# Point mutations in a minibinder against Arabidopsis ATS3B

The target is the PLAT domain of embryo-specific protein ATS3B from Arabidopsis thaliana.

Target sequence: CAYTVIISTSCSSTRYTRDQISVAFGDGYGNQIYAPRLDDPSTKTFEQCSSDTFQINGPCTYQICYVYLYRSGPDGWIPNTVKIYSHGSKAVTFPYNTYVPESVWYGFNYC

Starting binder sequence: QKEYSDTLKDYLADMFRERFGDKADKIARVALKNSKLFHRVMTSSRKKAIEIIEENIDEILAQ

Structure prediction before any mutation:
């Protein structure tokens, strides 16, 4: 399945981040999508007050009920929302609006 | 567009491979289907995640 993942960065975040940022999401049945290293300096990802759109391929899922972000680096980052769209599922929105701690997966699991 | 060949199962299995050897793939599959275990593993440091698996290893391997 093809997924469109939109990650907005809070206006309270640092102006930019060079940190490594990855995402994982899926359902409660073992179907998962993992996208390491979404960060890309050439496209200026994760700048303050901005949104970034990613096209990610992975297995099809039932209802997406979890998302985790992973950050590694010294700069810090405050995501606002993560929105996930697919043809086969309802779009879901996860309201972060908080600093992501370094070197652990951080997010929501409603499964 | 970005294509990814790696899976979260493989990420988890690699995390567990050194301690649990050839059982790492089963541990990863069980964790992905158990939301409480999965959340604890994902949100913990690598060392703590391994400890969580060790504490529950008999139950995990029985599935």
């Amino acid at each position: 399945c093809a997924y469109t993942v939109i990650i907005s960065t809070s206006c309270s975040s640092t102006r930019y981040t060079r940190d490594q940022i990855s995402v994982a999401f899926g359902d409660g049945y073992g179907n998962q999508i993992y996208a390491p290293r979404l960060d890309d300096p050439s496209t200026k990802t994760f700048e303050q007050c901005s949104s970034d759109t990613f096209q990610i391929n992975g297995p099809c899922t039932y209802q997406i009920c979890y998302v985790y972000l992973y950050r590694s680096g010294p700069d810090g980052w405050i995501p606002n929302t993560v929105k996930i769209y697919s043809h086969g599922s309802k779009a879901v929105t996860f309201p972060y609006n908080t600093y992501v701690p370094e070197s652990v997966w951080y997010g929501f699991n409603y499964c | 567009q970005k294509e990814y060949s790696d899976t979260l199962k493989d990420y988890l299995a690699d995390m567990f491979r050194e301690r649990f050897g050839d059982k790492a793939d089963k541990i990863a599959r069980v964790a992905l289907k158990n939301s409480k275990l999965f959340h604890r593993v994902m949100t913990s440091s690598r060392k703590k995640a391994i400890e969580i698996i060790e504490e529950n290893i008999d139950e995990i391997l029985a599935q």

All structures and effects described here are computed predictions, not measurements, and real binding may differ.

Step 1. H39W replaces binder His39 in helix 3, which hydrogen-bonds to target Tyr68 and lies against both Tyr68 and Asn109. Predicted affinity falls sharply, and the starting design remains the incumbent, or best design so far. The mutant cannot be placed reliably on the target; the larger indole probably cannot reproduce the fit and hydrogen bond of histidine.

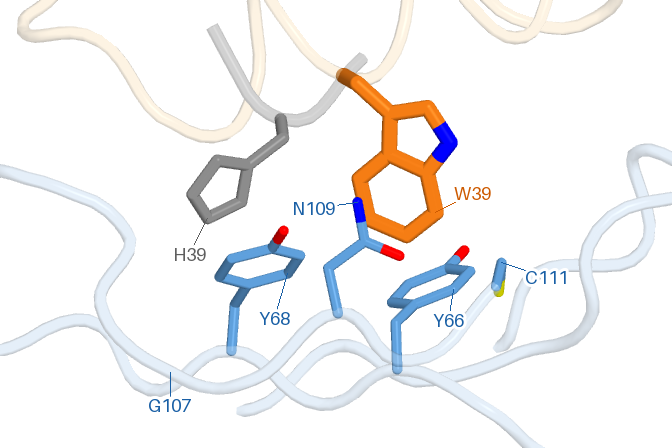
H39W near target Tyr66, Tyr68 and Asn109, with the old side chain gray, the new one orange and target residues blue. Dashes in these pictures mark polar contacts in a single prediction; a bond that most other predictions lack is treated as absent in the text.

Step 2. H39Q exchanges the same histidine, the partner of target Tyr68 and Asn109, for glutamine. The mutant scores below the incumbent, so His39 stays. Its binding mode is again uncertain. Since glutamine can also form hydrogen bonds, the site may need the compact ring of histidine as well as its polarity.

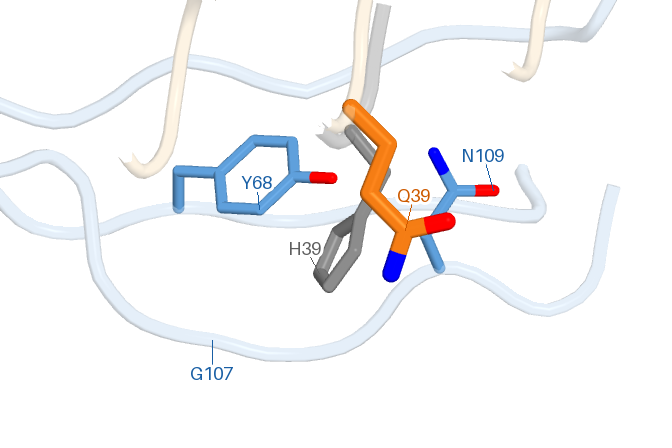
H39Q beside target Tyr68, Gly107 and Asn109.

Step 3. S35W enlarges binder Ser35, a helix 3 residue touching target Cys111. The mutation is predicted to impair binding and is dropped. Tryptophan reaches target Gly28 as well as Cys111, but other contacts rearrange: binder Leu8 loses target Ala24, and binder Phe38 trades target Tyr68 for Gln32. The rigid ring may disturb more packing than it adds.

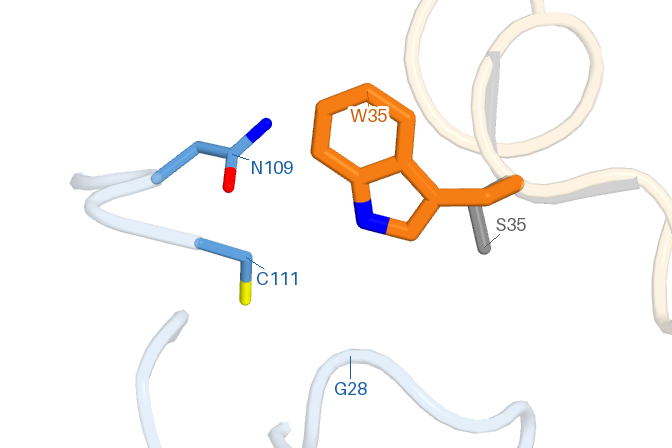
S35W with target Gly28, Asn109 and Cys111, the old binder superposed on the new pose.

Step 4. T43L alters binder Thr43, which rests against target Tyr68 from helix 3. Predicted affinity is essentially unchanged, and the incumbent stands. Leucine touches the same tyrosine while contacts elsewhere come and go, so extra hydrophobicity here seems to offer little.

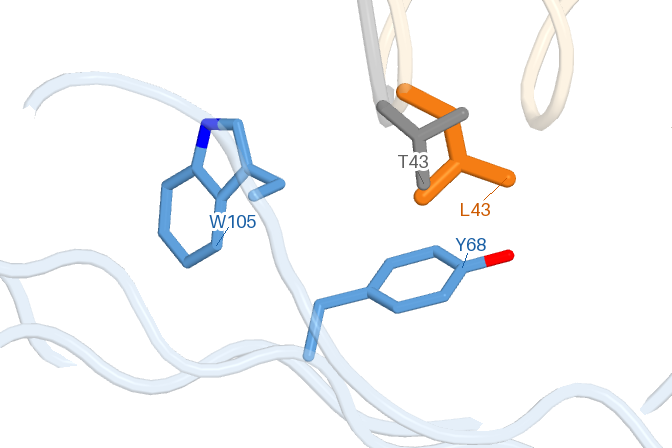
T43L next to target Tyr68 and Trp105.

Step 5. M42A truncates binder Met42 in helix 3, which contacts target Tyr68 and Trp105 and shares a backbone hydrogen bond with the latter. The mutant scores far below the incumbent and is discarded. No dependable complex emerges, probably because a methyl group cannot fill the space beside the two aromatic rings.

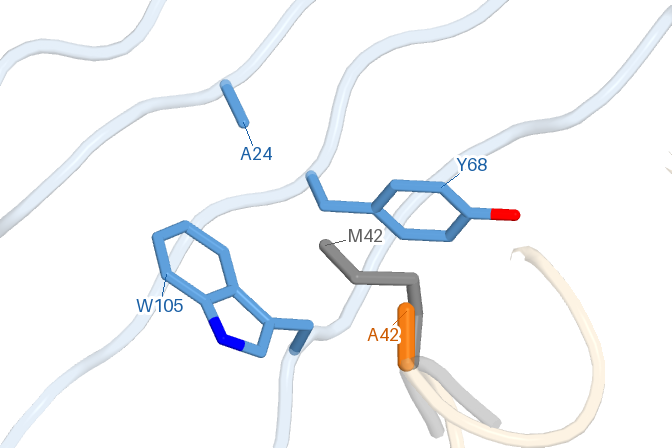
M42A with target Ala24, Tyr68 and Trp105.

Step 6. S35M returns to binder Ser35, beside target Cys111. Predicted affinity increases, and the mutant becomes the incumbent. Methionine touches target Gly28 and Cys111, as tryptophan does in step 3, but leaves the other contacts intact. Its flexible nonpolar chain plausibly covers this patch without displacing its neighbors.

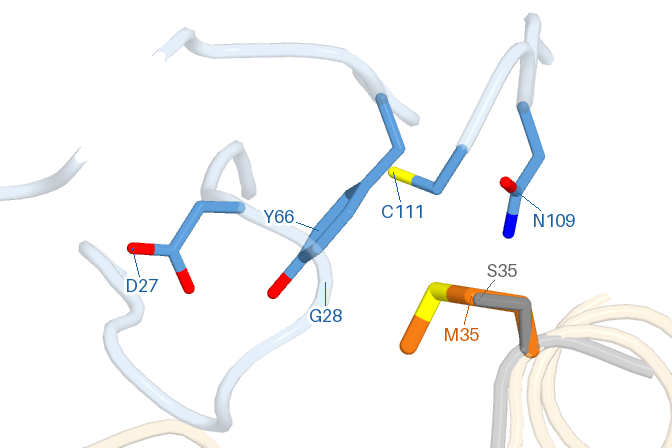
S35M among target Asp27, Gly28, Tyr66, Asn109 and Cys111.

Step 7. A31I adds bulk at binder Ala31 in helix 2, which has no persistent contact with the target. The design is predicted to bind more tightly, and the mutation is carried forward. Ile31 also makes no steady target contact, though a backbone hydrogen bond between binder Lys9 and target Gln32, seen in the starting design, reappears. Better packing within the binder is one possible, indirect cause.

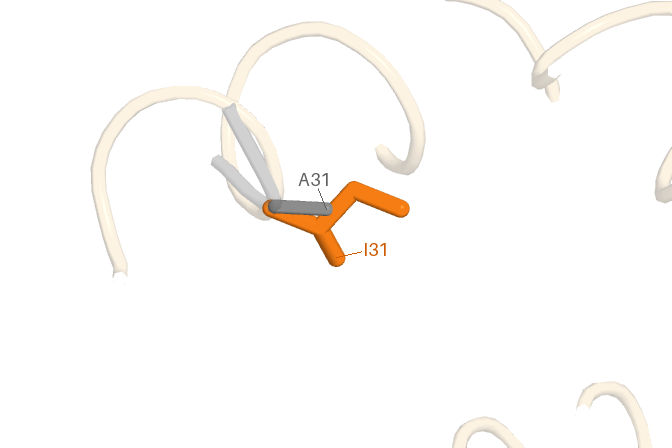
A31I, with no target residue close enough to be drawn.

Step 8. M42R puts arginine in place of binder Met42, which sits against target Tyr68 and Trp105. Predicted affinity decreases steeply, so methionine is retained. The binder no longer docks in a well-defined way. Taken with step 5, this suggests that the site needs a side chain that is both long and nonpolar, as burying a charge is costly.

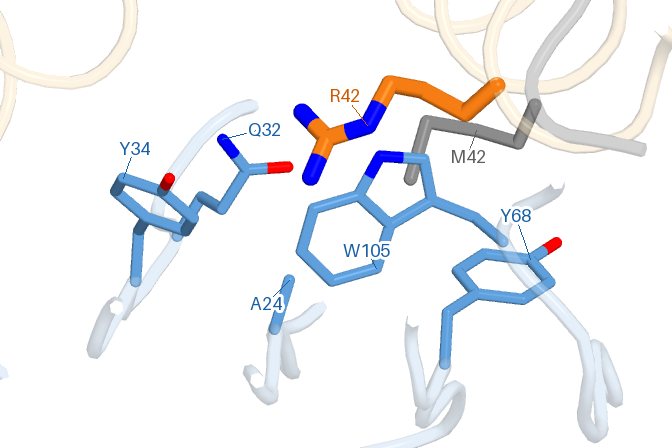
M42R near target Tyr34, Tyr68 and Trp105.

Step 9. F38N removes the ring of binder Phe38 in helix 3, which meets target Tyr66 and Tyr68. The mutant is predicted to bind much more weakly and is not kept. Its position on the target is unresolved; a small polar amide is probably a poor substitute for a phenyl ring against two tyrosines.

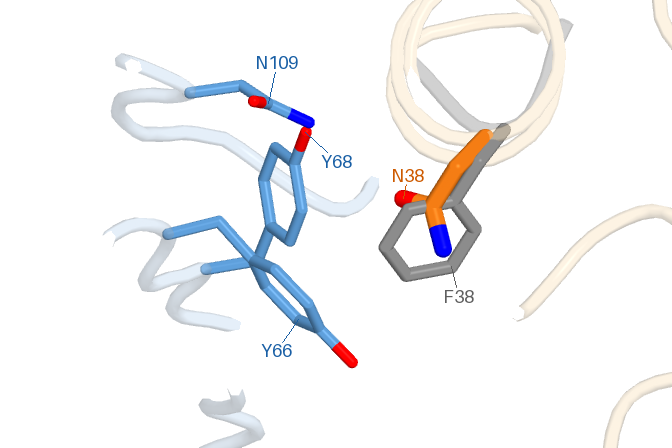
F38N with target Tyr66, Tyr68 and Asn109.

Step 10. D6E lengthens Asp6 in the binder's N-terminal loop, which touches target Tyr34 in the starting design but has no steady target contact in the incumbent. Predicted affinity rises, making this the new incumbent. Glu6 lies against Tyr34, binder Lys2 gains a backbone hydrogen bond with target Gln55, and binder Tyr4 contacts target Ala35 and hydrogen-bonds to the backbone of target Arg37. The charge is unchanged, so the added reach is the likely benefit.

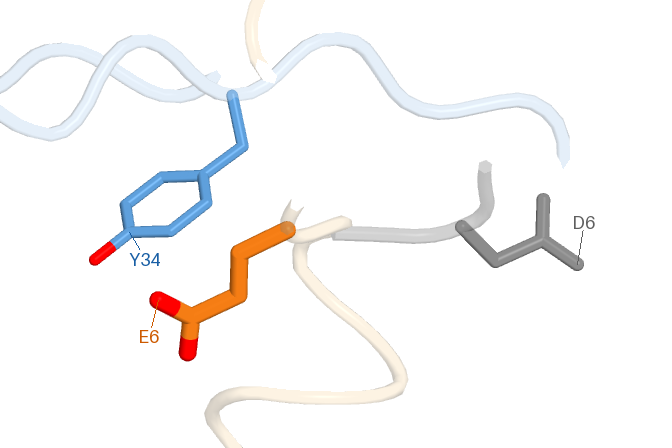
D6E beside target Tyr34, the old binder superposed on the new pose.

Step 11. K23D reverses the charge of binder Lys23, a helix 2 residue with no lasting target contact. The mutant scores about level with the incumbent and is not adopted. Asp23 likewise stays out of the interface, which probably explains why its charge matters little.

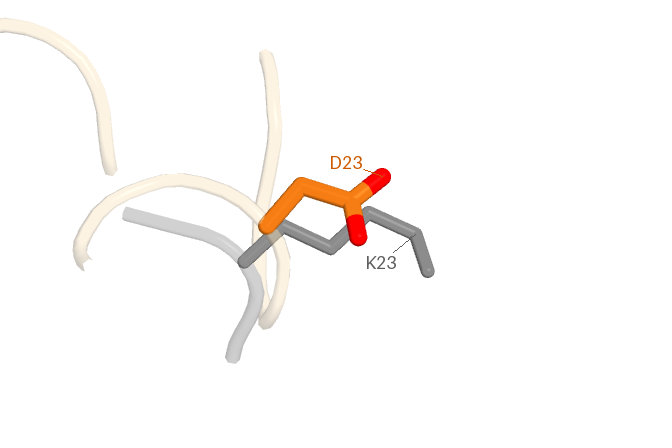
K23D, with no target residue near enough to show.

Step 12. Y11T shortens binder Tyr11 in helix 1, which packs against target Tyr34 and Trp105 and hydrogen-bonds to Trp105. A large fall in predicted affinity follows, and Tyr11 stays. Threonine hydrogen-bonds to Tyr34 but loses Trp105, and binder Leu8 parts from target Ala24. The new polar contact apparently cannot replace a ring that spans both aromatic residues.

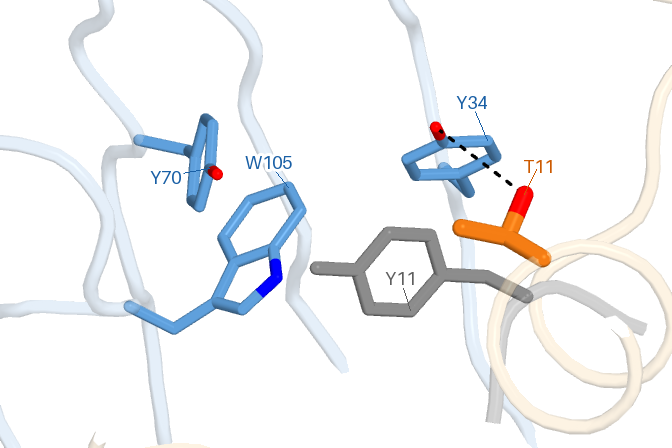
Y11T with target Tyr34, Tyr70 and Trp105.

Step 13. L32S substitutes serine for binder Leu32, which leans on target Gln32 from helix 2. Predicted affinity decreases, leaving the incumbent in place. Serine only grazes target Gly30 and Gln32, and the backbone hydrogen bond from binder Leu8 to Gln32 disappears. The bulk of leucine may help hold that glutamine in position.

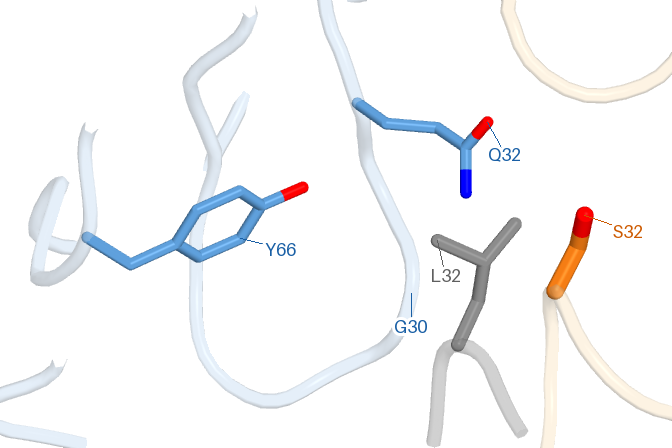
L32S near target Gly30, Gln32 and Tyr66.

Step 14. L8H changes binder Leu8 in helix 1, which nestles against target Ala24, Gln32 and Tyr34 and makes a backbone hydrogen bond to Gln32. The mutation is predicted to impair binding severely and is rejected. Histidine still touches Gln32 and Tyr34 but loses Ala24 and the hydrogen bond, while binder Leu32 separates from Gln32. A flat, polar ring seems ill suited to a recess that accepts a branched aliphatic chain.

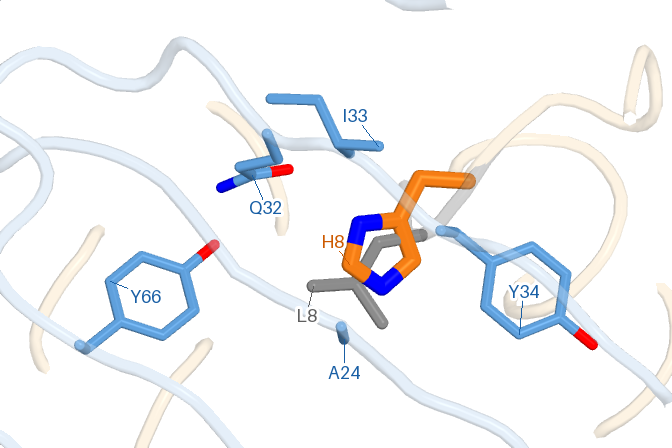
L8H among target Ala24, Gln32, Tyr34 and Tyr66.

Step 15. T7M extends binder Thr7, a loop residue that only brushes target Gln32 and Tyr34. The design scores far below the incumbent, so Thr7 is kept. Methionine settles against target Tyr34 and Pro36, but the binder shifts, and its Tyr4 leaves target Ala35 and Pro36 for Asn57 and Gly58. The longer side chain may compete with Tyr4 for the same surface.

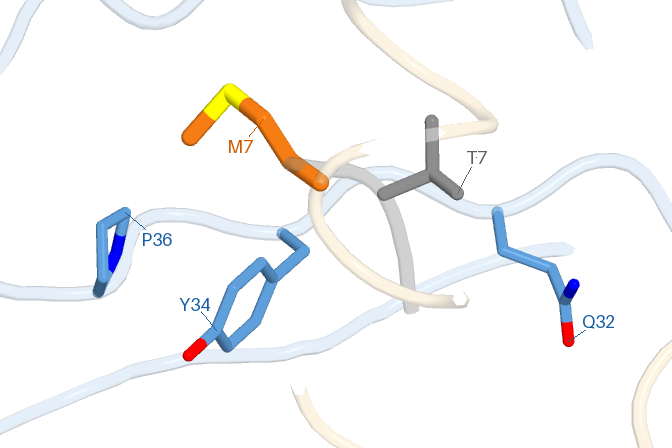
T7M beside target Gln32, Tyr34 and Pro36.

Step 16. K2N replaces Lys2 in the binder's N-terminal loop, whose backbone hydrogen-bonds to the backbones of target Gln55 and Asn57. Predicted affinity hardly moves, and the incumbent is retained. Asn2 has no stable target contact, and binder Tyr4 loses target Ala35 and Arg37. These contacts therefore appear dispensable, which hints that they are not the main source of the gain in step 10.

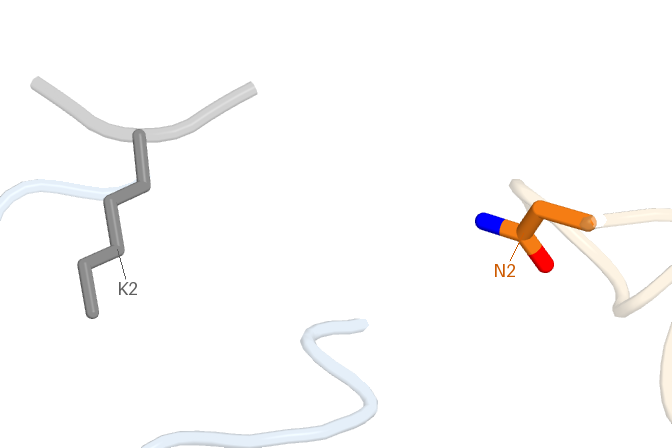
K2N with the old binder superposed on the new pose and no target residue close enough to be drawn.

The best design overall carries D6E, A31I and S35M. It is predicted to bind far more tightly than the starting design, and its interface is modelled with confidence.

Final binder sequence: QKEYSETLKDYLADMFRERFGDKADKIARVILKNMKLFHRVMTSSRKKAIEIIEENIDEILAQ

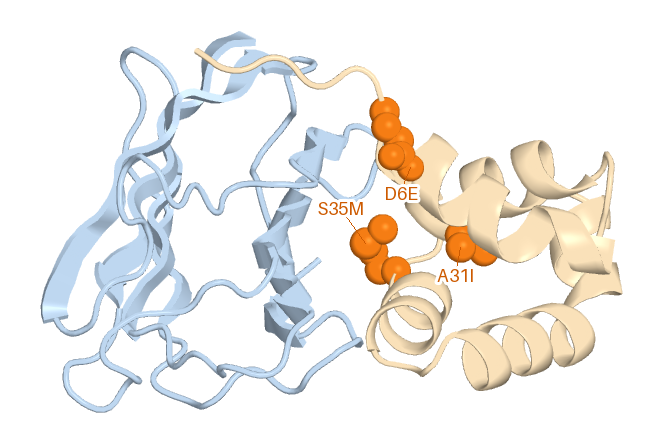
The final complex, with the target pale blue, the binder pale orange and side chains that differ from the start as orange spheres.

The predictions favor a binder that covers the target's aromatic strand residues Tyr34, Tyr66, Tyr68 and Trp105 with closely fitting, largely nonpolar side chains. On the binder, this means aliphatic Leu8, aromatic Tyr11 and Phe38, long and uncharged Met42, and the compact, hydrogen-bonding ring of His39. At the margins, they favor binder Leu32 against target Gln32, flexible Met35 against target Gly28 and Cys111, and Glu6 reaching target Tyr34, with binder Ile31 apparently helping indirectly. Binder positions 2, 23 and 43 tolerate the one substitution tried at each. The predictions disfavor shrinking the central side chains or making them more polar, placing tryptophan at binder position 35 or 39, and adding contacts that displace existing ones, as methionine at position 7 appears to do.